A nanobody against an HTH arsR-type protein

The starting design is a nanobody (VHH) that sits across a mostly helical surface of its target, an HTH arsR-type domain-containing protein from Bacillaceae. All structures and binding outcomes here are computed, not measured.

Target sequence: MSNNESALVLFDECTPLFNALGDKERQKIVLLLARNERMSASEIQNSFHLSSSTISHHLKILRELDLVDFEKVGTQRIYYLTINESMRKLKALAEEVLLICDL

Starting nanobody: QVQLVESGGGLVQAGGSLRLSCAASGFTFPIFVTHWYRQAPGKEREWVAAIFIADGYAHYADSVKGRFTISRDNAKNTVYLQMNSLKPEDTAVYYCNVVEQITSRRYRHYWGQGTQVTVSA

Predicted structure:
């Protein structure tokens, strides 16, 4: 019998990522940054019909989960993806689940 | 011929440290992931930690998080479990489980014989 505990720990650790990336506007922000690499908050906002406070809220959520970060250039915050470690965690989850199923 | 050699167990006082090793040889296909498990007398075997060999990604059971570190040395085909801040409840036989990836959908598991860890109060 395979041990499910390893996968359950990864599910637990991935739950915030699922909650954050399950939002359609945050998905679009992530894909926008993947395509354009570096963008200010105002440049991101110009791609949406949303208030600046709504965009700031989304960027805060993404940053708290280490999915984006920013660099200050003059008075602007320039956002970019920092998604690599989170994606390694999701990959590990998928791989542990597949290992359980391949018996 | 596949061989797993576990070592590093012993007797240690609470608060002490031990480093376990799982040295693997004779595998035809890549080692995919190595797990550590432990089993205390009268208890079910429980998962402790895992490391994916290619990229080094590691994760841990809540009971050992922050105290134990799993690592690998791919040149030696060896996985280590550094156990710090040991507690009497860590007393168990520790087993490595090495997973060989035969195909994208087929895995083969190998188990060591176990190494005893005893933590005295």
């Amino acid at each position: 019998m395979s041990n499910n505990e390893s996968a359950l720990v990864l599910f637990d650790e991935c739950t915030p990522l699922f909650n954050a990336l399950g939002d359609k506007e945050r998905q679009k922000i992530v894909l926008l940054l993947a395509r354009n690499e570096r963008m200010s908050a105002s440049e991101i906002q110009n791609s949406f019909h949303l208030s600046s406070s709504t965009i700031s809220h989304h960027l805060k959520i993404l940053r708290e989960l280490d999915l984006v970060d920013f660099e200050k250039v003059g008075t602007q915050r320039i956002y970019y993806l920092t998604i690599n470690e989170s994606m390694r965690k999701l990959k590990a989850l998928a791989e542990e689940v597949l290992l359980i199923c391949d018996l | 011929q596949v061989q797993l050699v576990e070592s590093g167990g012993g007797l240690v006082q609470a608060g002490g440290s031990l480093r376990l090793s799982c040295a693997a040889s004779g595998f035809t296909f890549p080692i995919f992931v190595t797990h550590w498990y432990r089993q205390a007398p009268g208890k079910e075997r429980e998962w402790v930690a895992a490391i994916f060999i290619a990229d080094g990604y590691a994760h841990y059971a809540d009971s050992v998080k922050g105290r134990f570190t799993i690592s690998r040395d791919n040149a030696k085909n060896t996985v280590y479990l550094q156990m710090n801040s040991l507690k009497p409840e860590d007393t168990a036989v520790y087993y490595c489980n090495v997973v060989e990836q035969i195909t994208s959908r087929r895995y083969r598991h190998y188990w060591g014989q176990g190494t005893q860890v005893t933590v005295s109060a």

Numbering runs sequentially along each chain, without an antibody scheme, and residues belong to the binder unless marked as the target's. In CDR1, F32 rests on target E95 and H35 hydrogen-bonds to target E96. In CDR2, F52 covers target A92, E95 and E96, while Y57 lies against target R88, K89 and A92. D55 holds target R88 through a salt bridge and a backbone hydrogen bond. H59 hydrogen-bonds to target S6 and touches target L10 and E96.

From CDR3, Y107 meets target L99 and D102, with a backbone hydrogen bond to the latter. The framework also takes part: W47 lies on target E5, S6 and V9, and K65 pairs with target E13. Each variant is made from the current lead, the best design so far, which at first is this one.

The first variant, F32Y+Y57F+V99R, comes out behind in the prediction. It adds a hydroxyl beside target E95, removes one from the ring at 57, and puts a long, charged side chain where valine grazes target L99. No reliable pose emerges, so its new contacts are unknown.

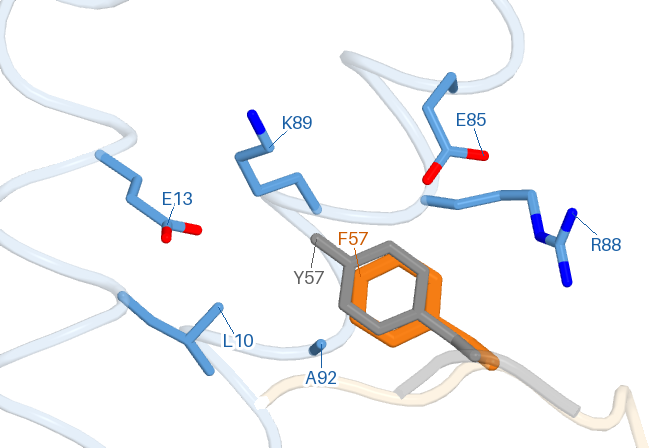
Y57F near target R88, K89 and A92, with the old side chain gray, the new one orange and target residues blue. Dashes in these pictures mark polar contacts in a single prediction; only those that persist from model to model count as bonds in the text.

G56T+Y57S+R106G+Y107N scores below the starting design. Both tyrosines give way to small polar residues, and the nanobody adopts a different pose, with S57 hydrogen-bonding to target R38 and N107 to target Y80. Neither T56 nor G106 makes a lasting contact. The lost rings may help hold the original placement.

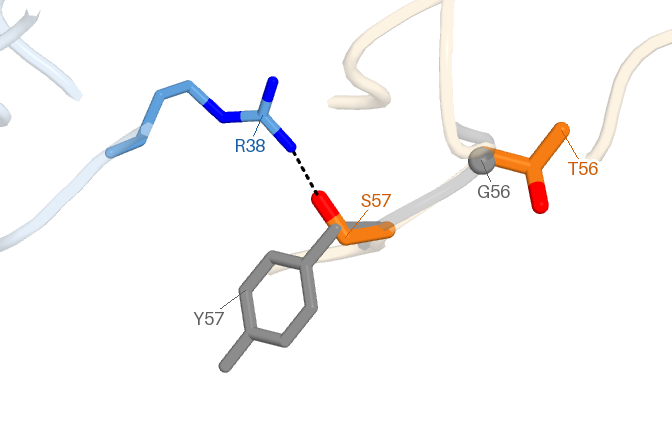
Y57S and G56T with target R38, the old binder laid onto the new pose.

For D55E+H59K+Y107R+H109E, predicted affinity is far lower. The acid paired with target R88 grows longer, and flexible positive side chains replace the rings beside target L10 and L99. Charge probably suits those leucines poorly, though there is no dependable pose to confirm it.

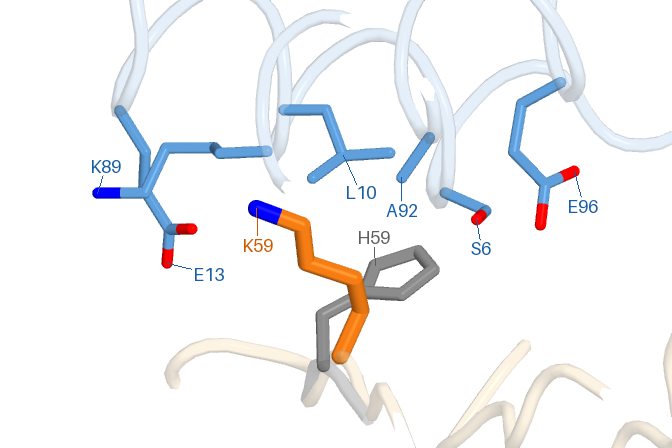
H59K laid onto the earlier pose, near target S6, L10 and E96.

F32Y+Y57L+R106E+Y107H brings a large predicted loss, and its placement is uncertain. Leucine lacks the flat face that Y57 offers target R88 and K89, and histidine has less surface for target L99. The new acid at 106 might also repel target D102.

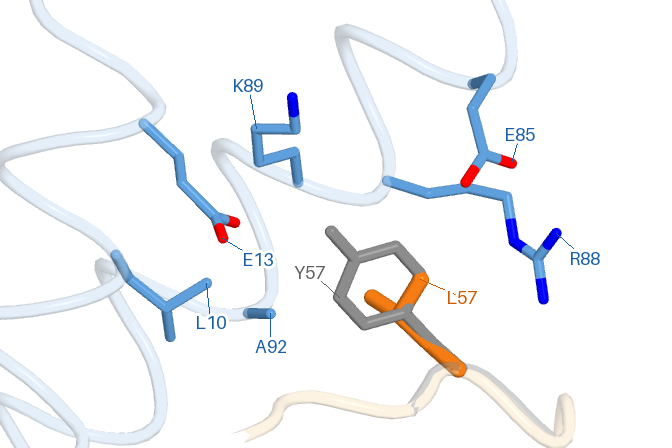
Y57L overlaid on the earlier pose, beside target R88, K89 and A92.

F32H+H35Y+A54D comes out ahead in the prediction. H32 still rests on target E95 and adds a hydrogen bond that phenylalanine's side chain cannot make. Y35 keeps the bond to target E96 while packing against it and target N3, which W47 now touches too. Where alanine had no stable partner, D54 forms a salt bridge with target K91. Better polar pairing is a plausible reason, though no replacement is tested alone. All three carry forward in the current lead.

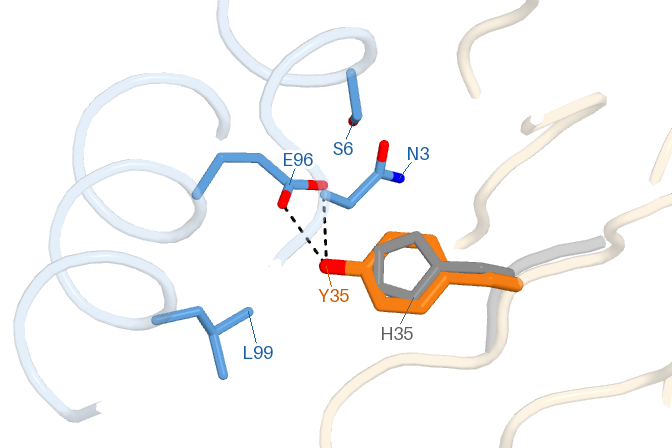
H35Y among target N3, S6, E96 and L99.

H59L+V99I+Y107W scores far below the current lead. Leucine cannot reproduce the hydrogen bond from H59 to target S6, and both side chains near target L99 grow. Lost bonding or crowding could be responsible, but the complex is too uncertain to tell.

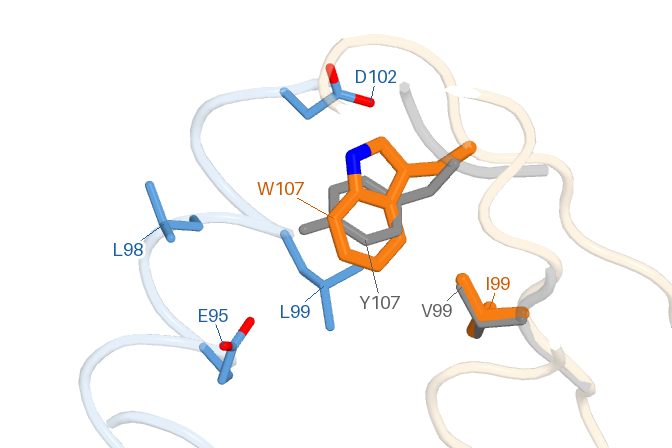
Y107W and V99I laid onto the earlier pose, near target L98, L99 and D102.

With G56W+Y57F+H59S+H109D, predicted affinity is much lower and no clear pose is found. Tryptophan adds bulk at a glycine close to target R88, which might distort CDR2. Serine offers much less than H59 for covering target L10 and E96.

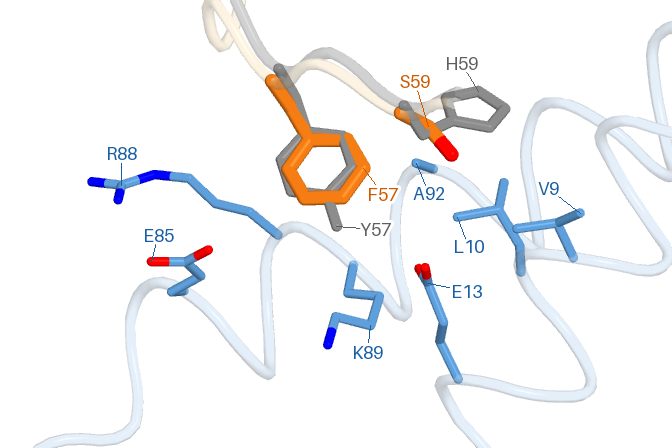
Y57F and H59S with target L10, R88, K89 and A92.

Y35H+F52L+S104P+H109F scores about level with the current lead, which stays in place. H35 still bonds to target E96, and L52 retains target A92 and E95 while letting go of target E96. Position 104 remains without a partner, and F109 only brushes target N3 and L99. D55 gains a salt bridge to target K91, while Y37 and W47 lose their packing against target N3, so gains and losses may cancel.

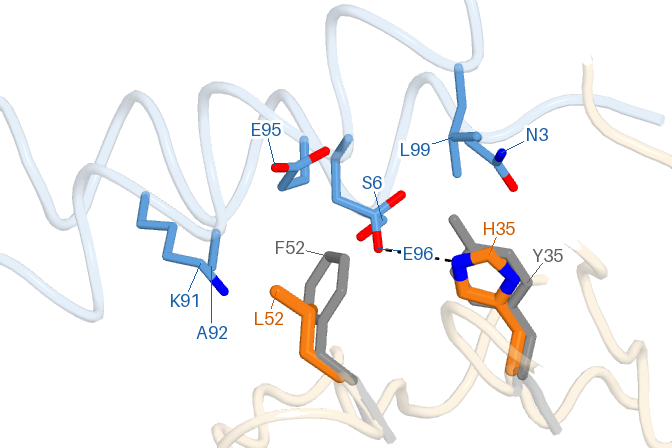
Y35H and F52L near target N3, A92, E95 and E96.

H32K+Y57E+Y107M falls far behind in the prediction and yields no trustworthy pose. The charges look complementary, with lysine near target E95 and glutamate near target R88 and K89. Yet each replacement removes a ring that lay against the target, which suggests that charge matching cannot stand in for that packing.

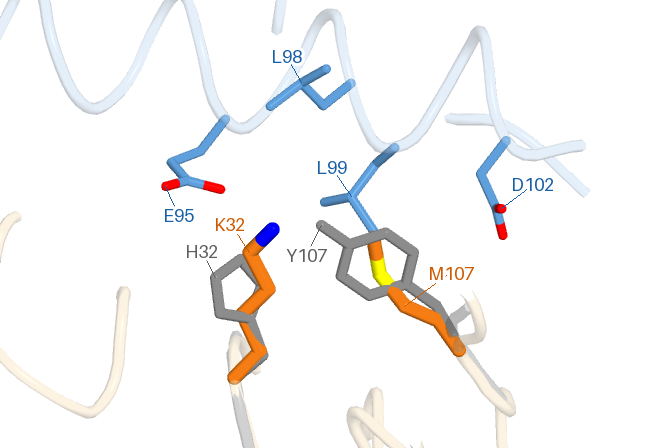
Y107M and H32K overlaid on the earlier pose, with target E95, L99 and D102.

A large predicted loss follows F52I+Y57I+R106K. Both rings around target A92 become isoleucine, which branches close to the backbone and may fit the helix surface less well. The charge near target D102 is conserved. The new contacts cannot be assigned.

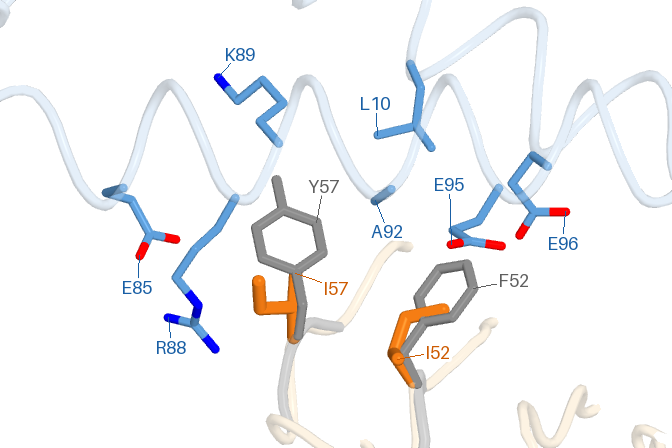
Y57I and F52I laid onto the earlier pose, around target R88, A92 and E95.

Predicted affinity is higher for F52L+H59Y+Q101R. Y59 gives up histidine's hydrogen bond to target S6 for one to target E96, and still lies against target L10. L52 touches only target A92, perhaps leaving room for the larger tyrosine. R101 forms a salt bridge with target E95 where glutamine had no regular contact, and D55 picks up target K91. Closer pairing with the target's glutamates may explain the gain. This variant becomes the current lead.

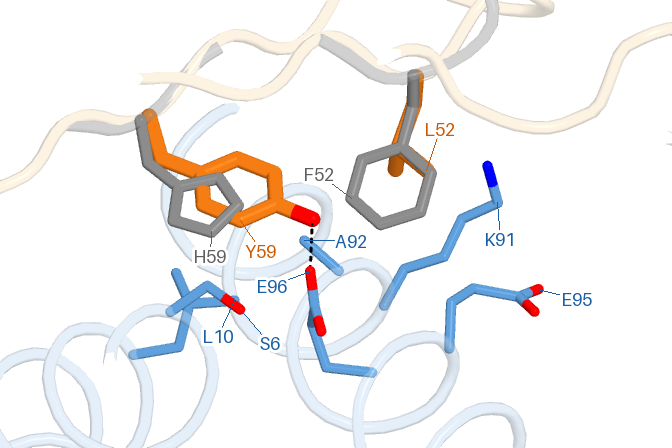
H59Y and F52L beside target S6, L10, A92 and E96.

V33G+Y59K+R101S comes out far behind in the prediction, with no settled pose. It removes the tyrosine bonded to target E96 and the arginine paired with target E95. Glycine may also loosen CDR1 near target L99. Lysine could in principle pair with a glutamate, but apparently does not make up for these losses.

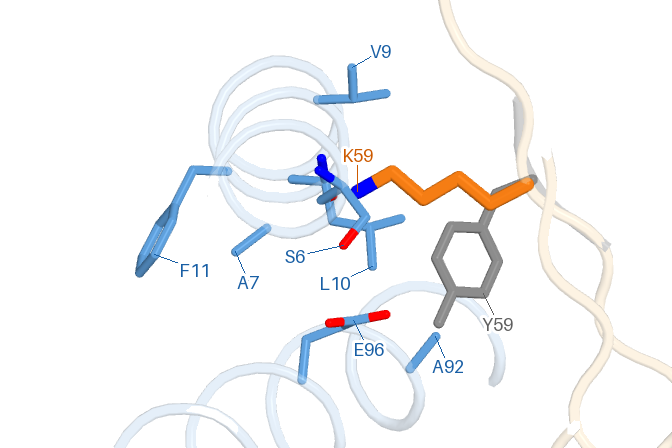
Y59K overlaid on the earlier pose, near target L10, A92 and E96.

Y35D+Y57E+R101H scores far below the current lead. An acid replaces the hydrogen-bond partner of target E96, the ring at 57 disappears, and a mostly neutral histidine replaces the arginine at target E95. Repulsion from the glutamates is a reasonable inference, although the geometry is unresolved.

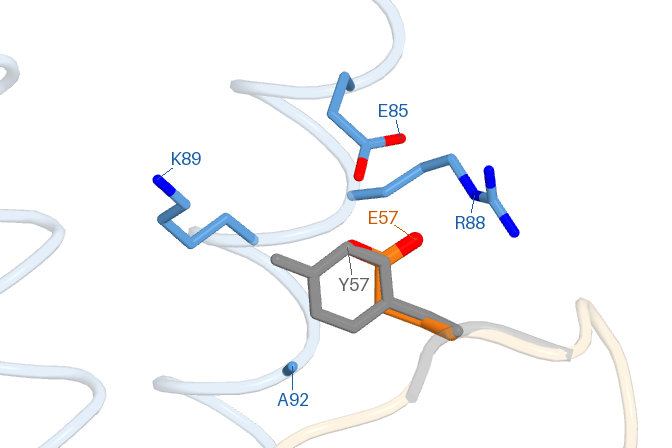
Y57E laid onto the earlier pose, with target E85, R88, K89 and A92.

H32I+Y35H+D54A+R101Q gives a predicted loss. I32 still rests on target E95, H35 hydrogen-bonds to target N3 and E96, and V99 gains packing against target L99. However, A54 and Q101 lose the salt bridges to target K91 and E95, respectively, and D55 also releases target K91. The missing charge pairs seem the likeliest cause.

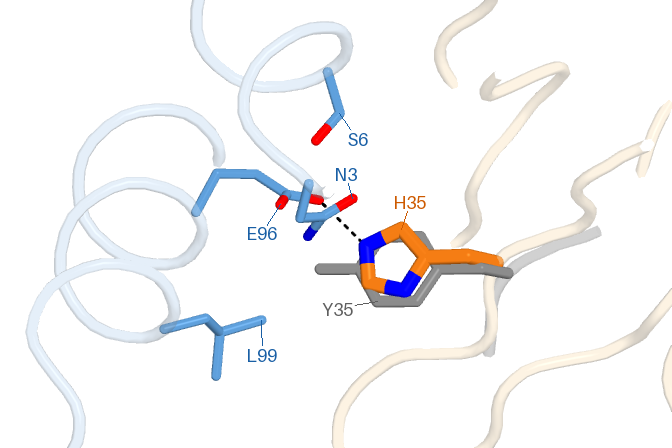
Y35H beside target N3, S6, E96 and L99.

V33I+Y35H+Y107F+H109L scores above the current lead. Where Y107 lay only on target L99, F107 spreads over target L98, L99 and D102 and makes a backbone hydrogen bond to that aspartate. L109 settles on target L103, whereas histidine merely grazed target L99, and V99 now packs against target L99. I33 touches the target only lightly, while H35 gives up tyrosine's packing but keeps the bond to target E96. Fuller nonpolar cover of the leucine patch probably helps. All four replacements carry forward.

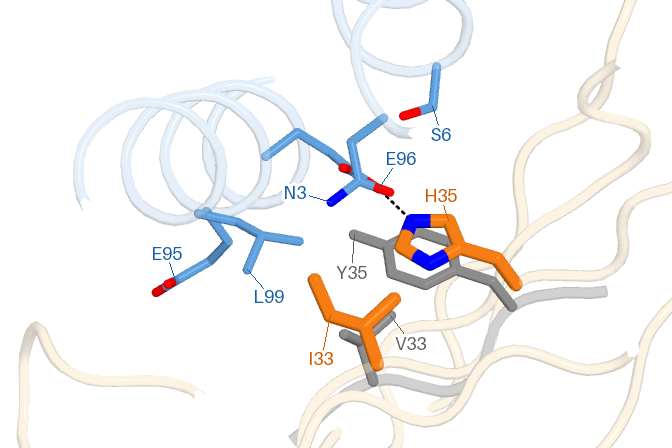
Y35H and V33I near target N3, E95, E96 and L99.

Predicted affinity is far lower with H35K+D54Q+Y57Q, and no credible pose results. Glutamine supplies neither the charge that D54 presents to target K91 nor the ring that Y57 lays on target R88, K89 and A92. Lysine may also be too long to copy the bond from H35 to target E96.

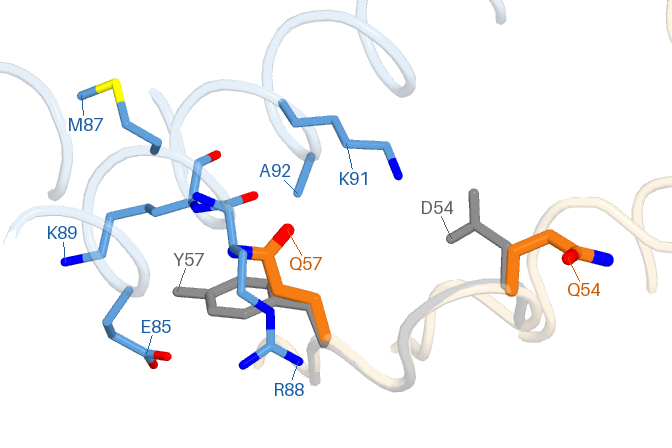
Y57Q and D54Q overlaid on the earlier pose, near target R88, K89 and K91.

I33V+D54A+Y57F comes out behind in the prediction. F57 retains tyrosine's packing partners and adds target E85, so the ring can sit there without its hydroxyl. Target K91, however, loses both D54 and D55 as partners. V33 falls out of contact, H32 loses its hydrogen bond to target E95, and Y59 leaves target A92. The result again points toward the aspartate at 54 without isolating it.

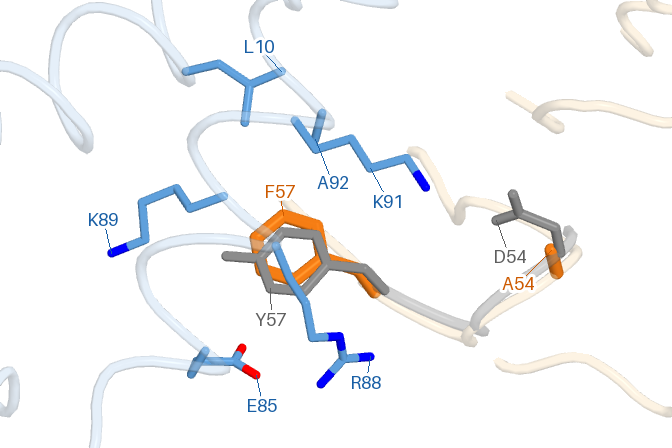
Y57F and D54A among target E85, R88, K89, K91 and A92.

A50L+D55L+Y57F+F107Y produces a large predicted loss. Leucine at 55 cannot form salt bridges with target R88 and K91, leucine at 50 may crowd target E96, and a hydroxyl returns beside the leucine patch. Without a reliable pose, these remain possible causes only.

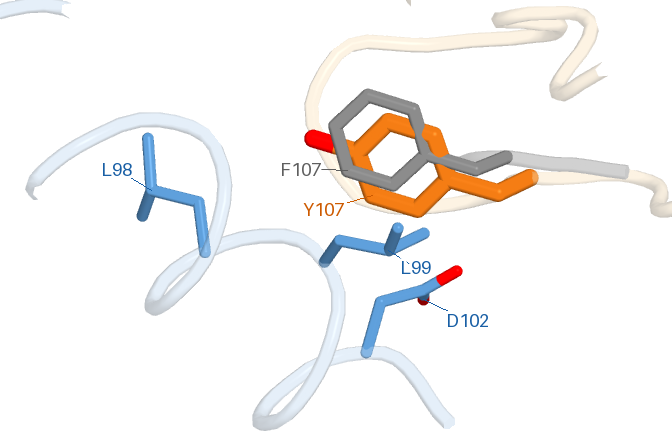
F107Y laid onto the earlier pose, with target L98, L99 and D102.

Y57F+Y59K+R106K scores far below the current lead, and its binding mode is unclear. The replacements at 57 and 106 are chemically mild, although R106 now pairs with target D102. Suspicion falls mainly on position 59, which loses a ring that covers target L10 and A92 and a hydrogen bond to target E96.

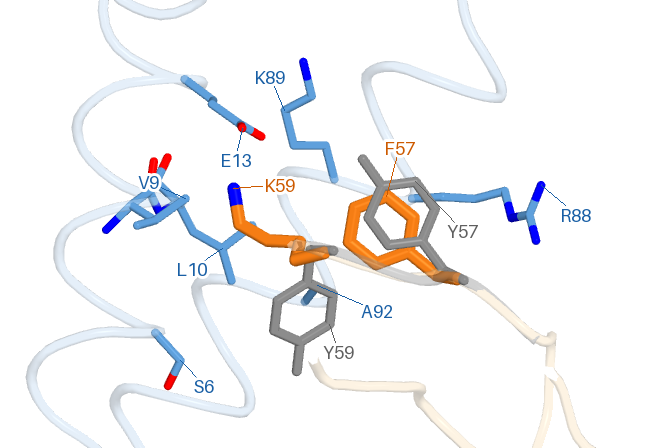
Y59K and Y57F overlaid on the earlier pose, near target L10, R88 and A92.

The best design overall is therefore the lead established by V33I+Y35H+Y107F+H109L. It differs from the start by F32H+V33I+F52L+A54D+H59Y+Q101R+Y107F+H109L, with position 35 back at histidine. It comes out far ahead of the starting design in the prediction, and its interface is modelled with moderate confidence.

Final nanobody: QVQLVESGGGLVQAGGSLRLSCAASGFTFPIHITHWYRQAPGKEREWVAAILIDDGYAYYADSVKGRFTISRDNAKNTVYLQMNSLKPEDTAVYYCNVVERITSRRFRLYWGQGTQVTVSA

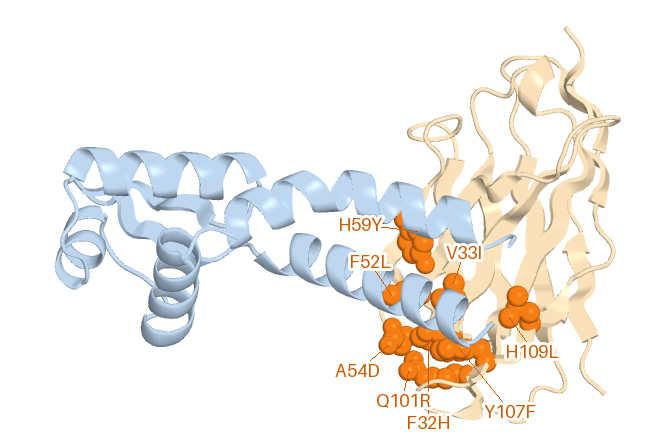
The whole final complex, with the target pale blue, the binder pale orange and side chains that differ from the start as orange spheres.

The predictions favor a binder that matches three neighboring patches on this target. For the basic patch at target R88, K89 and K91, they favor aspartates at 54 and 55 beside tyrosine at 57. For target E95 and E96, they favor arginine at 101 and rings that can hydrogen-bond: histidine at 32, histidine or tyrosine at 35, and tyrosine at 59. For target L98, L99 and L103, they favor nonpolar cover from V99, F107 and L109. Leucine or phenylalanine at 52 covers target A92, while W47, K65 and R106 support the edges.

The predictions disfavor lysine at 59, a charged residue at 35, and giving up the salt bridges from 54, 55 or 101. Every variant that replaces Y57 also falls behind, even with phenylalanine. Because replacements always come in groups, these preferences are inferences. Taken together, they favor adding charge pairs around the interface while keeping the rings that lie against the helices.